Researcher: How does a small protein hold on to a surface where charged side chains, hydrophobic patches and exposed backbone lie side by side? The target is a SUF system NifU family Fe-S cluster assembly protein from Lewinellaceae.

Its sequence is: MDQEELNKLYDDSILQENRQPYHYGKMPDADLTLEAYNPICGDQFKLFLYTDEDSIKTAYFHGYGCAVSKASTSVLTRELEGCTIEEAKAKCRDFLNWLSEGEGAKVNAPNSWESFAAVRDFPGRLSCAQLAWETIAKEL

The starting minibinder, of 69 residues, is: GMSIKEMMEILDKAAEEGKLDEGEADSYEEYKKRLEEAAPFTEESFSKSEKNFVDDMKIIVQELKKAAQ

A model of the two together, with the target as the first chain:
């Protein structure tokens, strides 16, 4: 991508999530560990969930991938905390629908998703933004 | 523009000097590993994932230059 395209895609929020990812670390004692892996681009993240009954109390993540996928996974990790399992899956389906349908989506997107709207203009980066959310929606 | 090897020299120095935030330093370590394993080391041969890493490095270098001003 040229520099103008890069500056459009990499806004300050995405940059900040890459500089200081939320709860970034390996947690081998987590109650649940999910693996988000894209064999096409090689992005791979693990999500480590500490649960109490059906609620996610604390979430961590660690992994490797492009800056968009790392920032997206960081936002997801923060938003999982306080969700029930069912709420987490629904939130991830809402994000995926919101990202794919654009401004016509029937989902009321929180401000934390807003930076990823630019990804719609870069189809080669959509799977980067979706990876961890798809993993939760399908596998949690 | 700046070559991939020139960017990597800048980022190596920044990492040595503690100028990368922890998340950036971790990402660059993986980018460097993946790009150095690519053969041949040319942009034409890079996978989509490796080209994404090049884009990410361009942004980190840009941010370092802004911080130096």
């Amino acid at each position: 991508m040229d520099q103008e395209e890069l500056n459009k895609l990499y806004d300050d929020s995405i940059l900040q999530e890459n500089r200081q990812p939320y709860h970034y670390g390996k947690m081998p004692d987590a109650d649940l560990t999910l693996e988000a892996y894209n064999p096409i681009c090689g992005d791979q993240f693990k999500l480590f969930l500490y649960t109490d009954e059906d609620s996610i109390k604390t979430a961590y993540f660690h992994g490797y991938g492009c800056a968009v996928s790392k920032a997206s996974t960081s936002v997801l990790t923060r938003e999982l905390e306080g969700c029930t399992i069912e709420e987490a899956k629904a939130k991830c389906r809402d994000f995926l629908n919101w990202l794919s349908e654009g401004e016509g989506a029937k989902v009321n997107a929180p401000n934390s998703w807003e930076s990823f709207a630019a990804v719609r203009d870069f189809p080669g980066r959509l799977s980067c933004a979706q990876l961890a959310w798809e993993t939760i929606a399908k596998e949690l | 523009g700046m070559s991939i090897k020139e960017m990597m020299e800048i980022l190596d120095k920044a990492a040595e000097e503690g100028k990368l935030d922890e998340g950036e330093a971790d990402s660059y370590e993986e980018y460097k590993k993946r790009l150095e394993e690519a053969a041949p080391f040319t942009e034409e041969s890079f996978s989509k994932s490796e080209k994404n890493f090049v884009d990410d490095m361009k942004i980190i270098v840009q941010e370092l230059k802004k911080a130096a001003q």

Modeller: Each kind of surface needs a partner with suitable chemistry and reach. The structures and the effects of every substitution are inferred from computation, not measured.

Researcher: Is binding gained or reduced with G23N, in binder helix 2?

Modeller: Greatly reduced, the prediction says. The backbone of binder Gly23 hydrogen-bonds to target Lys70 and the backbone of target Arg19, whereas the mutant cannot be placed reliably. Such a close approach probably leaves little room for a side chain. The starting sequence remains the working design.

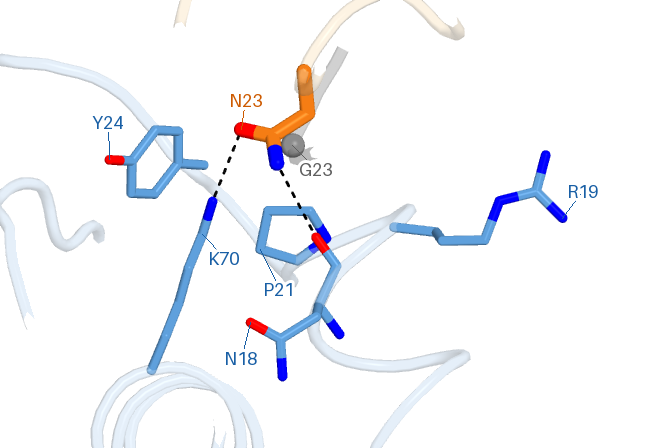
G23N beside target Arg19 and Lys70, with the old side chain gray, the new one orange and target residues blue. These views use one predicted model apiece and draw its polar contacts as dashes; the text counts only contacts that most of the models share.

Researcher: Does the binder bind better with D55K, in helix 3?

Modeller: No, it is predicted to bind far worse. Binder Asp55 forms a salt bridge with target Arg125, hydrogen-bonds to the target's Met1 backbone and touches its Leu6. With lysine, no dependable arrangement emerges, plausibly because two positive charges now meet.

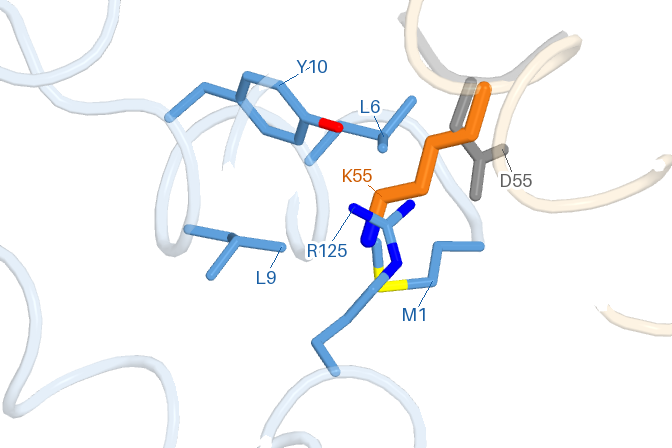
D55K overlaid on the earlier pose, near target Met1, Leu6 and Arg125.

Researcher: Could Q62F, further along helix 3, cost some grip?

Modeller: No, the modelled grip stays about as before. Binder Gln62 hydrogen-bonds to target Gln3 and Asn7, while phenylalanine simply rests against Gln3. The trade appears even, and the working design keeps glutamine.

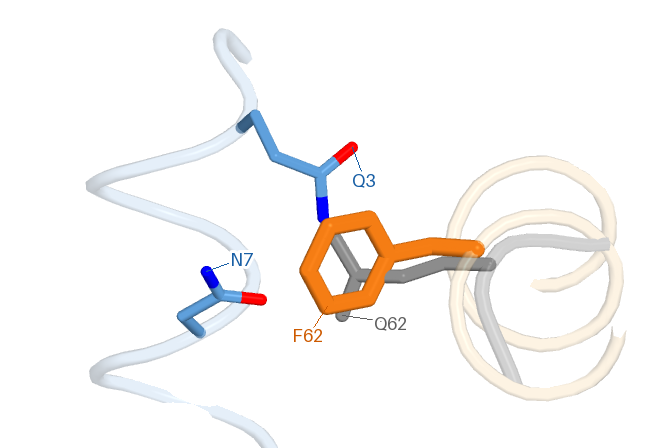
Q62F beside target Gln3 and Asn7.

Researcher: Tell me whether binding rises after S49L, in helix 3.

Modeller: No, predicted binding falls. Binder Ser49 hydrogen-bonds to the backbone of target Cys41. Leucine has no hydroxyl and only grazes that residue, while binder Lys48 leaves target Gly124 for Ile40. A small polar group seems to fit better.

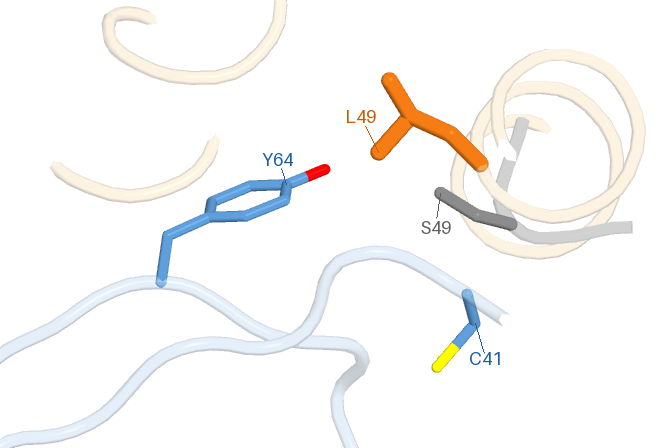
S49L beside target Cys41 and Tyr64.

Researcher: Could D26L/E63W give a tighter hold?

Modeller: No, the expected hold is much looser, with no trustworthy placement. In helix 2, binder Asp26 pairs with target Lys70 and hydrogen-bonds to target Tyr24. In helix 3, binder Glu63 pairs with target Arg19. Both salt-bridging acids go at once, so the blame cannot be divided.

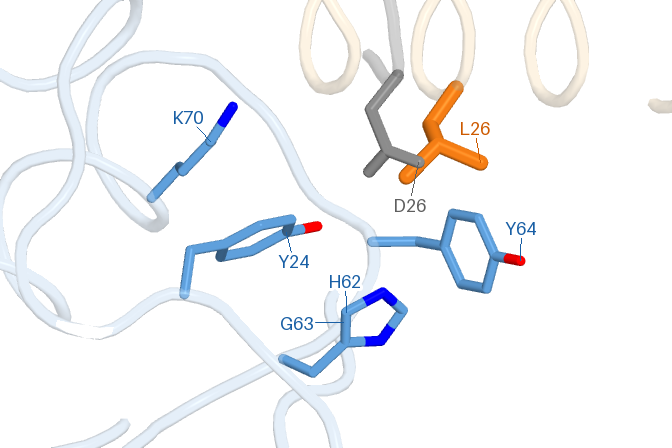
D26L near target Tyr24, Tyr64 and Lys70.

Researcher: Is binding gained or reduced with S27N, in helix 2?

Modeller: Sharply reduced, as computed. Binder Ser27 hydrogen-bonds to target Lys70, and the mutant has no convincing docked position. Asparagine is also polar, so its extra size or different geometry may be the difficulty.

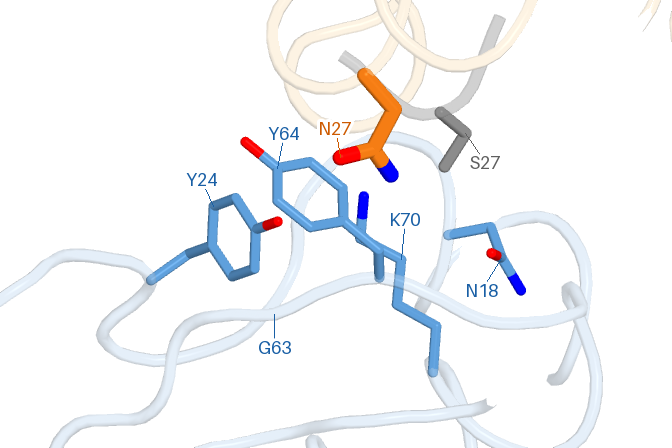
S27N overlaid on the earlier pose, near target Tyr24 and Lys70.

Researcher: Does E24N, in the same helix, make it bind better?

Modeller: No, worse in the prediction. Binder Glu24 lies against target Arg19 and forms a salt bridge with it. The shorter, neutral asparagine only brushes target Asn18 and Arg19, apparently giving up both charge pairing and packing.

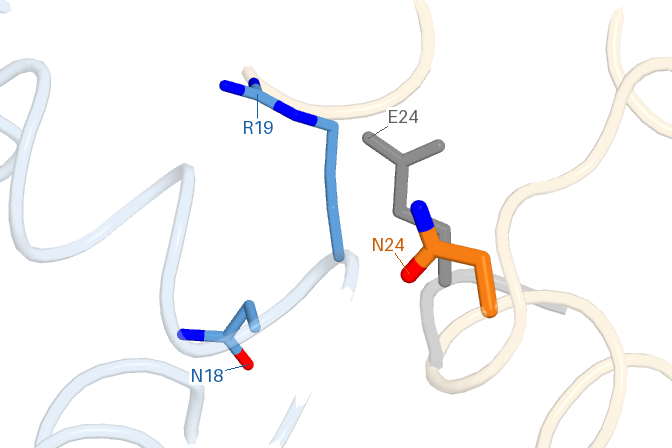
E24N beside target Asn18 and Arg19.

Researcher: Could E22N/I59N cost the binder some grip?

Modeller: Yes, the predicted grip loosens greatly, and the placement becomes uncertain. Binder Glu22, in helix 2, hardly reaches target Arg19, but binder Ile59, in helix 3, nestles against target Leu6 and Tyr10. Losing that hydrophobic contact is the likelier cause, though the pair cannot prove it.

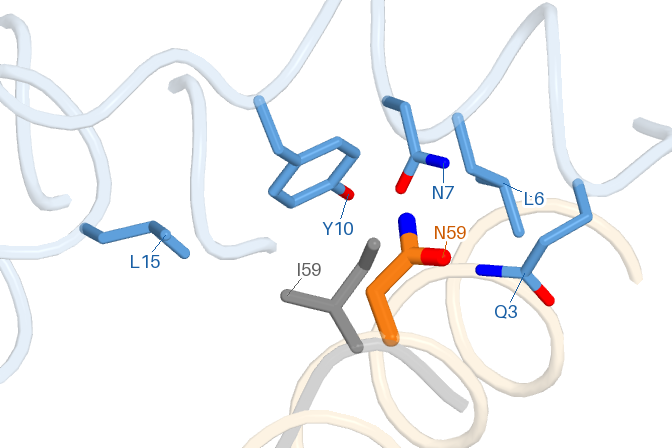
I59N overlaid on the earlier pose, near target Leu6, Tyr10 and Leu15.

Researcher: Could D26W tighten the hold?

Modeller: No, the computed hold is far looser, with no reliable bound arrangement. Tryptophan cannot reproduce binder Asp26's salt bridge to target Lys70, and its bulk may crowd target Tyr24.

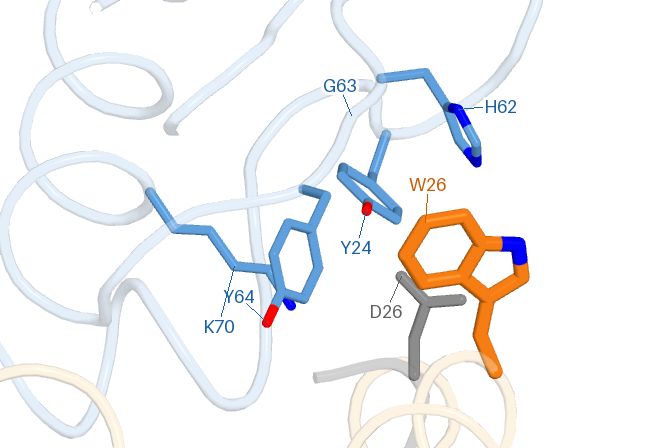
D26W near target Tyr24, His62 and Lys70.

Researcher: Does binding rise after D56E, in helix 3?

Modeller: No, it is predicted to fall. Binder Asp56 hydrogen-bonds to target Tyr10 and the backbone of target Ala67. Glutamate keeps both bonds and adds a salt bridge to target Arg125, but the binder shifts, and some contacts with target Arg19 and Lys70 disappear. One extra methylene seems enough to disturb the fit elsewhere.

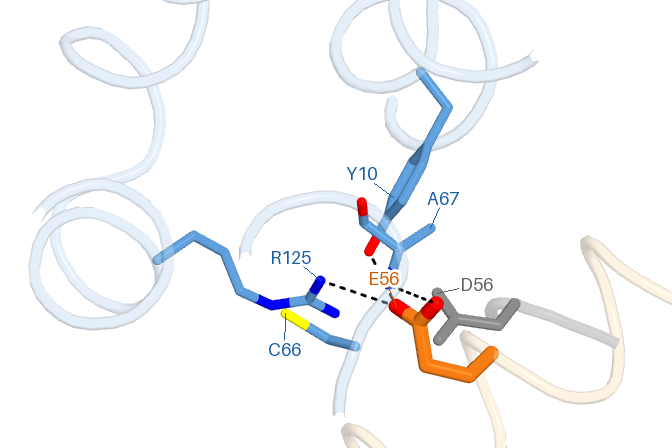
D56E among target Tyr10, Cys66, Ala67 and Arg125.

Researcher: Is binding gained or reduced with I59K?

Modeller: Heavily reduced, by prediction. Binder Ile59's packing against target Leu6 and Tyr10 gives way to an uncertain placement. Burying a charge in that hydrophobic patch is probably costly.

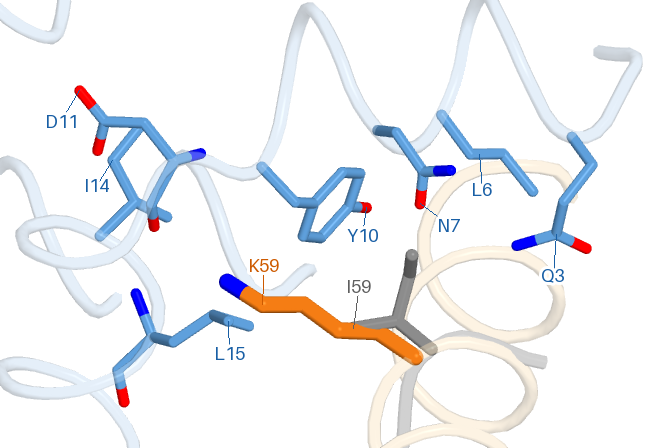
I59K overlaid on the earlier pose, near target Leu6, Tyr10 and Leu15.

Researcher: Does it bind better with S47E/E50Q?

Modeller: No, modelled binding is worse. Neither binder position, 47 in a loop or 50 in helix 3, touches the target consistently before or after. Yet binder Lys48 and Ser49 lose their hydrogen bonds to the backbones of target Gly124 and Cys41, suggesting an indirect effect.

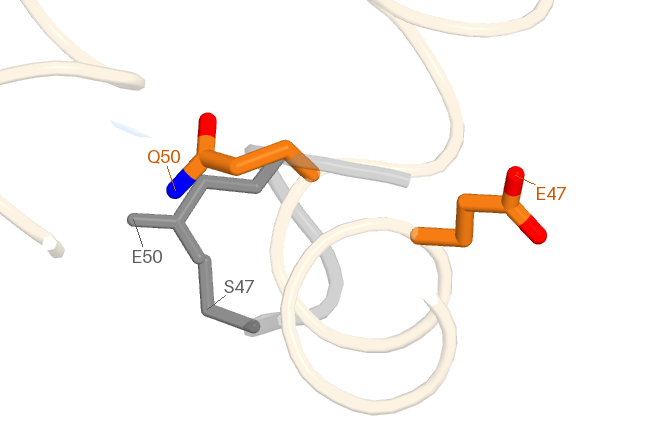
S47E/E50Q, with the earlier binder overlaid on the mutant's pose.

Researcher: Could E24L cost some grip?

Modeller: No, the predicted grip tightens. Binder Leu24 gives up glutamate's salt bridge but lies against both target Asn18 and Arg19, and binder Ile59 gains contact with target Leu15. Taken with E24N, this suggests that packing matters more here than charge. E24L enters the working design.

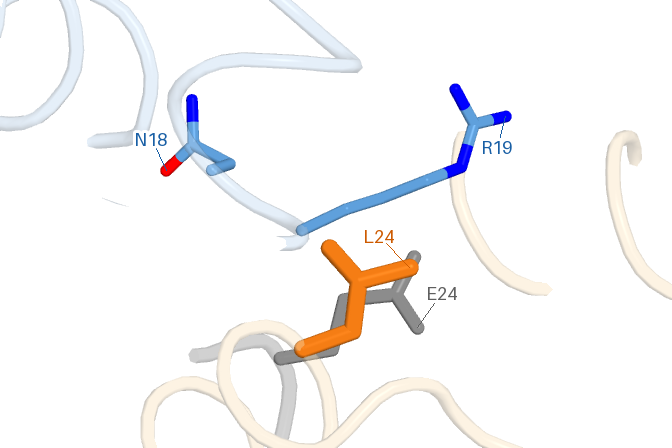
E24L beside target Asn18 and Arg19.

Researcher: Could L24M/I59K give a tighter hold?

Modeller: No, a far looser one is expected. Binder position 24 lets go of target Asn18 and Arg19, and position 59 of target Leu6, Tyr10 and Leu15. I59K is already damaging alone, so this says little about methionine.

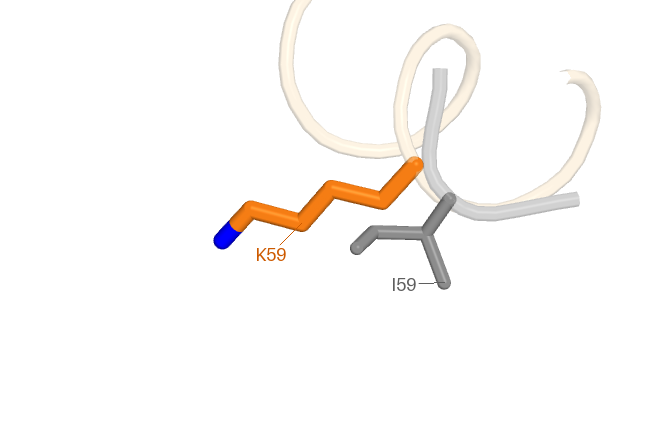
I59K, with the earlier binder overlaid on the mutant's pose.

Researcher: Tell me whether binding rises after E30V, in helix 2.

Modeller: No, computed binding falls. Like binder Glu30, valine touches target Tyr64. Binder Tyr31 gains contacts, but binder Asp21 and Gly23 lose their bonds to target Arg19, which may outweigh the gain.

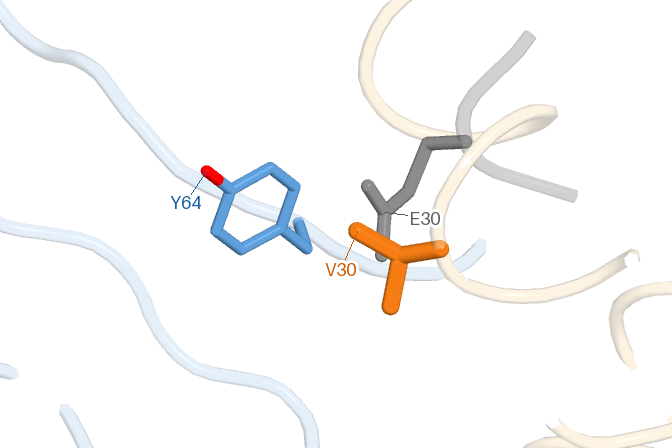
E30V beside target Tyr64.

Researcher: Is binding gained or reduced with L24W?

Modeller: Gained, in the prediction. Binder Trp24 keeps leucine's contacts with target Asn18 and Arg19, extends to target Leu15 and Ala67, and adds a backbone-to-backbone hydrogen bond with Asn18. The broad ring seems to repay the loss of binder Asp21's salt bridge to Arg19 and binder Ile59's contact with Leu15. The working design takes Trp24.

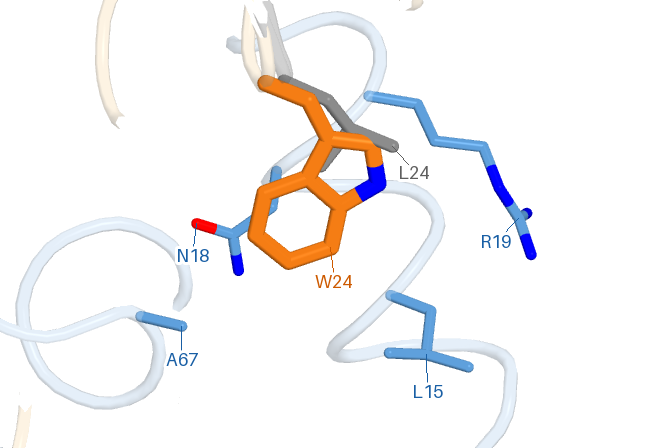
L24W among target Leu15, Asn18, Arg19 and Ala67.

Researcher: Does it bind better with E30K/N52Y?

Modeller: Yes, it is predicted to bind better. Binder Lys30 still touches target Tyr64 and adds hydrogen bonds to the target's Tyr24 and Gly63 backbone. In helix 3, binder Tyr52 retains contact with target Cys66 and Arg125 and reaches target Cys128. It exchanges asparagine's hydrogen bond to Arg125 for one to the backbone of target Gly124. Either substitution could account for the gain, and both join the working design.

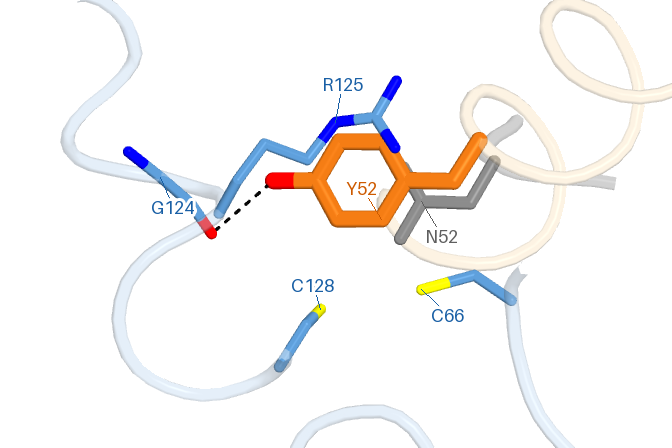
N52Y among target Cys66, Gly124, Arg125 and Cys128.

Researcher: Could G23A/I59M cost some grip?

Modeller: Yes, the modelled grip loosens greatly. Binder Met59 touches target Leu6 and Tyr10 as isoleucine does. Binder Ala23 meets target Tyr24 but loses glycine's backbone bond to target Arg19, and binder Trp24 loses its packing against target Leu15 and Arg19. As with G23N, crowding at position 23 is plausible, although methionine may contribute.

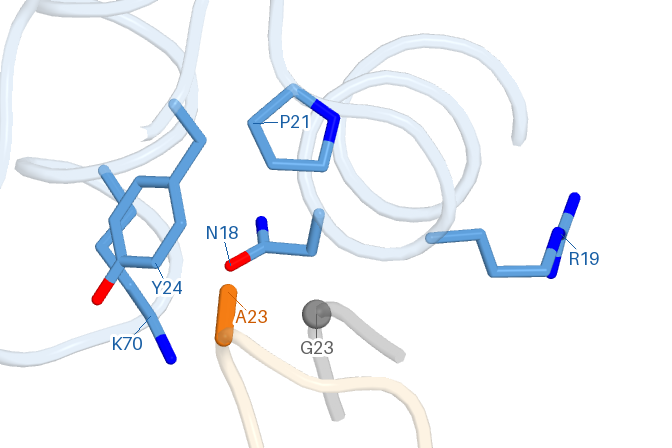
G23A near target Arg19, Tyr24 and Lys70.

Researcher: Which design comes out best overall?

Modeller: The one carrying E24W/E30K/N52Y. It is predicted to bind far better than the start, with a confidently modelled interface.

Its sequence is: GMSIKEMMEILDKAAEEGKLDEGWADSYEKYKKRLEEAAPFTEESFSKSEKYFVDDMKIIVQELKKAAQ

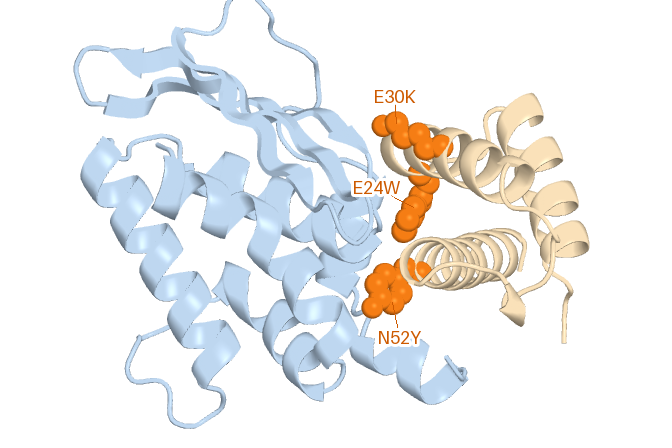
The whole final complex, with the target pale blue, the binder pale orange and the E24W/E30K/N52Y side chains as orange spheres.

Researcher: What does this target want from a binder?

Modeller: Along binder helix 2, the predictions favor glycine at 23 for a close backbone approach, and a large hydrophobic residue at 24, preferably tryptophan, against target Asn18 and Arg19. They favor aspartate at 26 and serine at 27 to engage target Lys70.

Along helix 3, they favor serine at 49 for the target's Cys41 backbone, an acid at 55 facing target Arg125, the short aspartate at 56 by target Tyr10 and Ala67, and hydrophobic isoleucine at 59 against target Leu6 and Tyr10. Binder Lys30 and Tyr52 are favored as a pair, while position 62 tolerates phenylalanine.

They argue against enlarging binder positions 23, 27, 49 or 56, replacing the acid at 26 with a bulky hydrophobic residue, and putting lysine at 55 or 59. They also favor judging the whole interface, since a new local contact can come with losses elsewhere.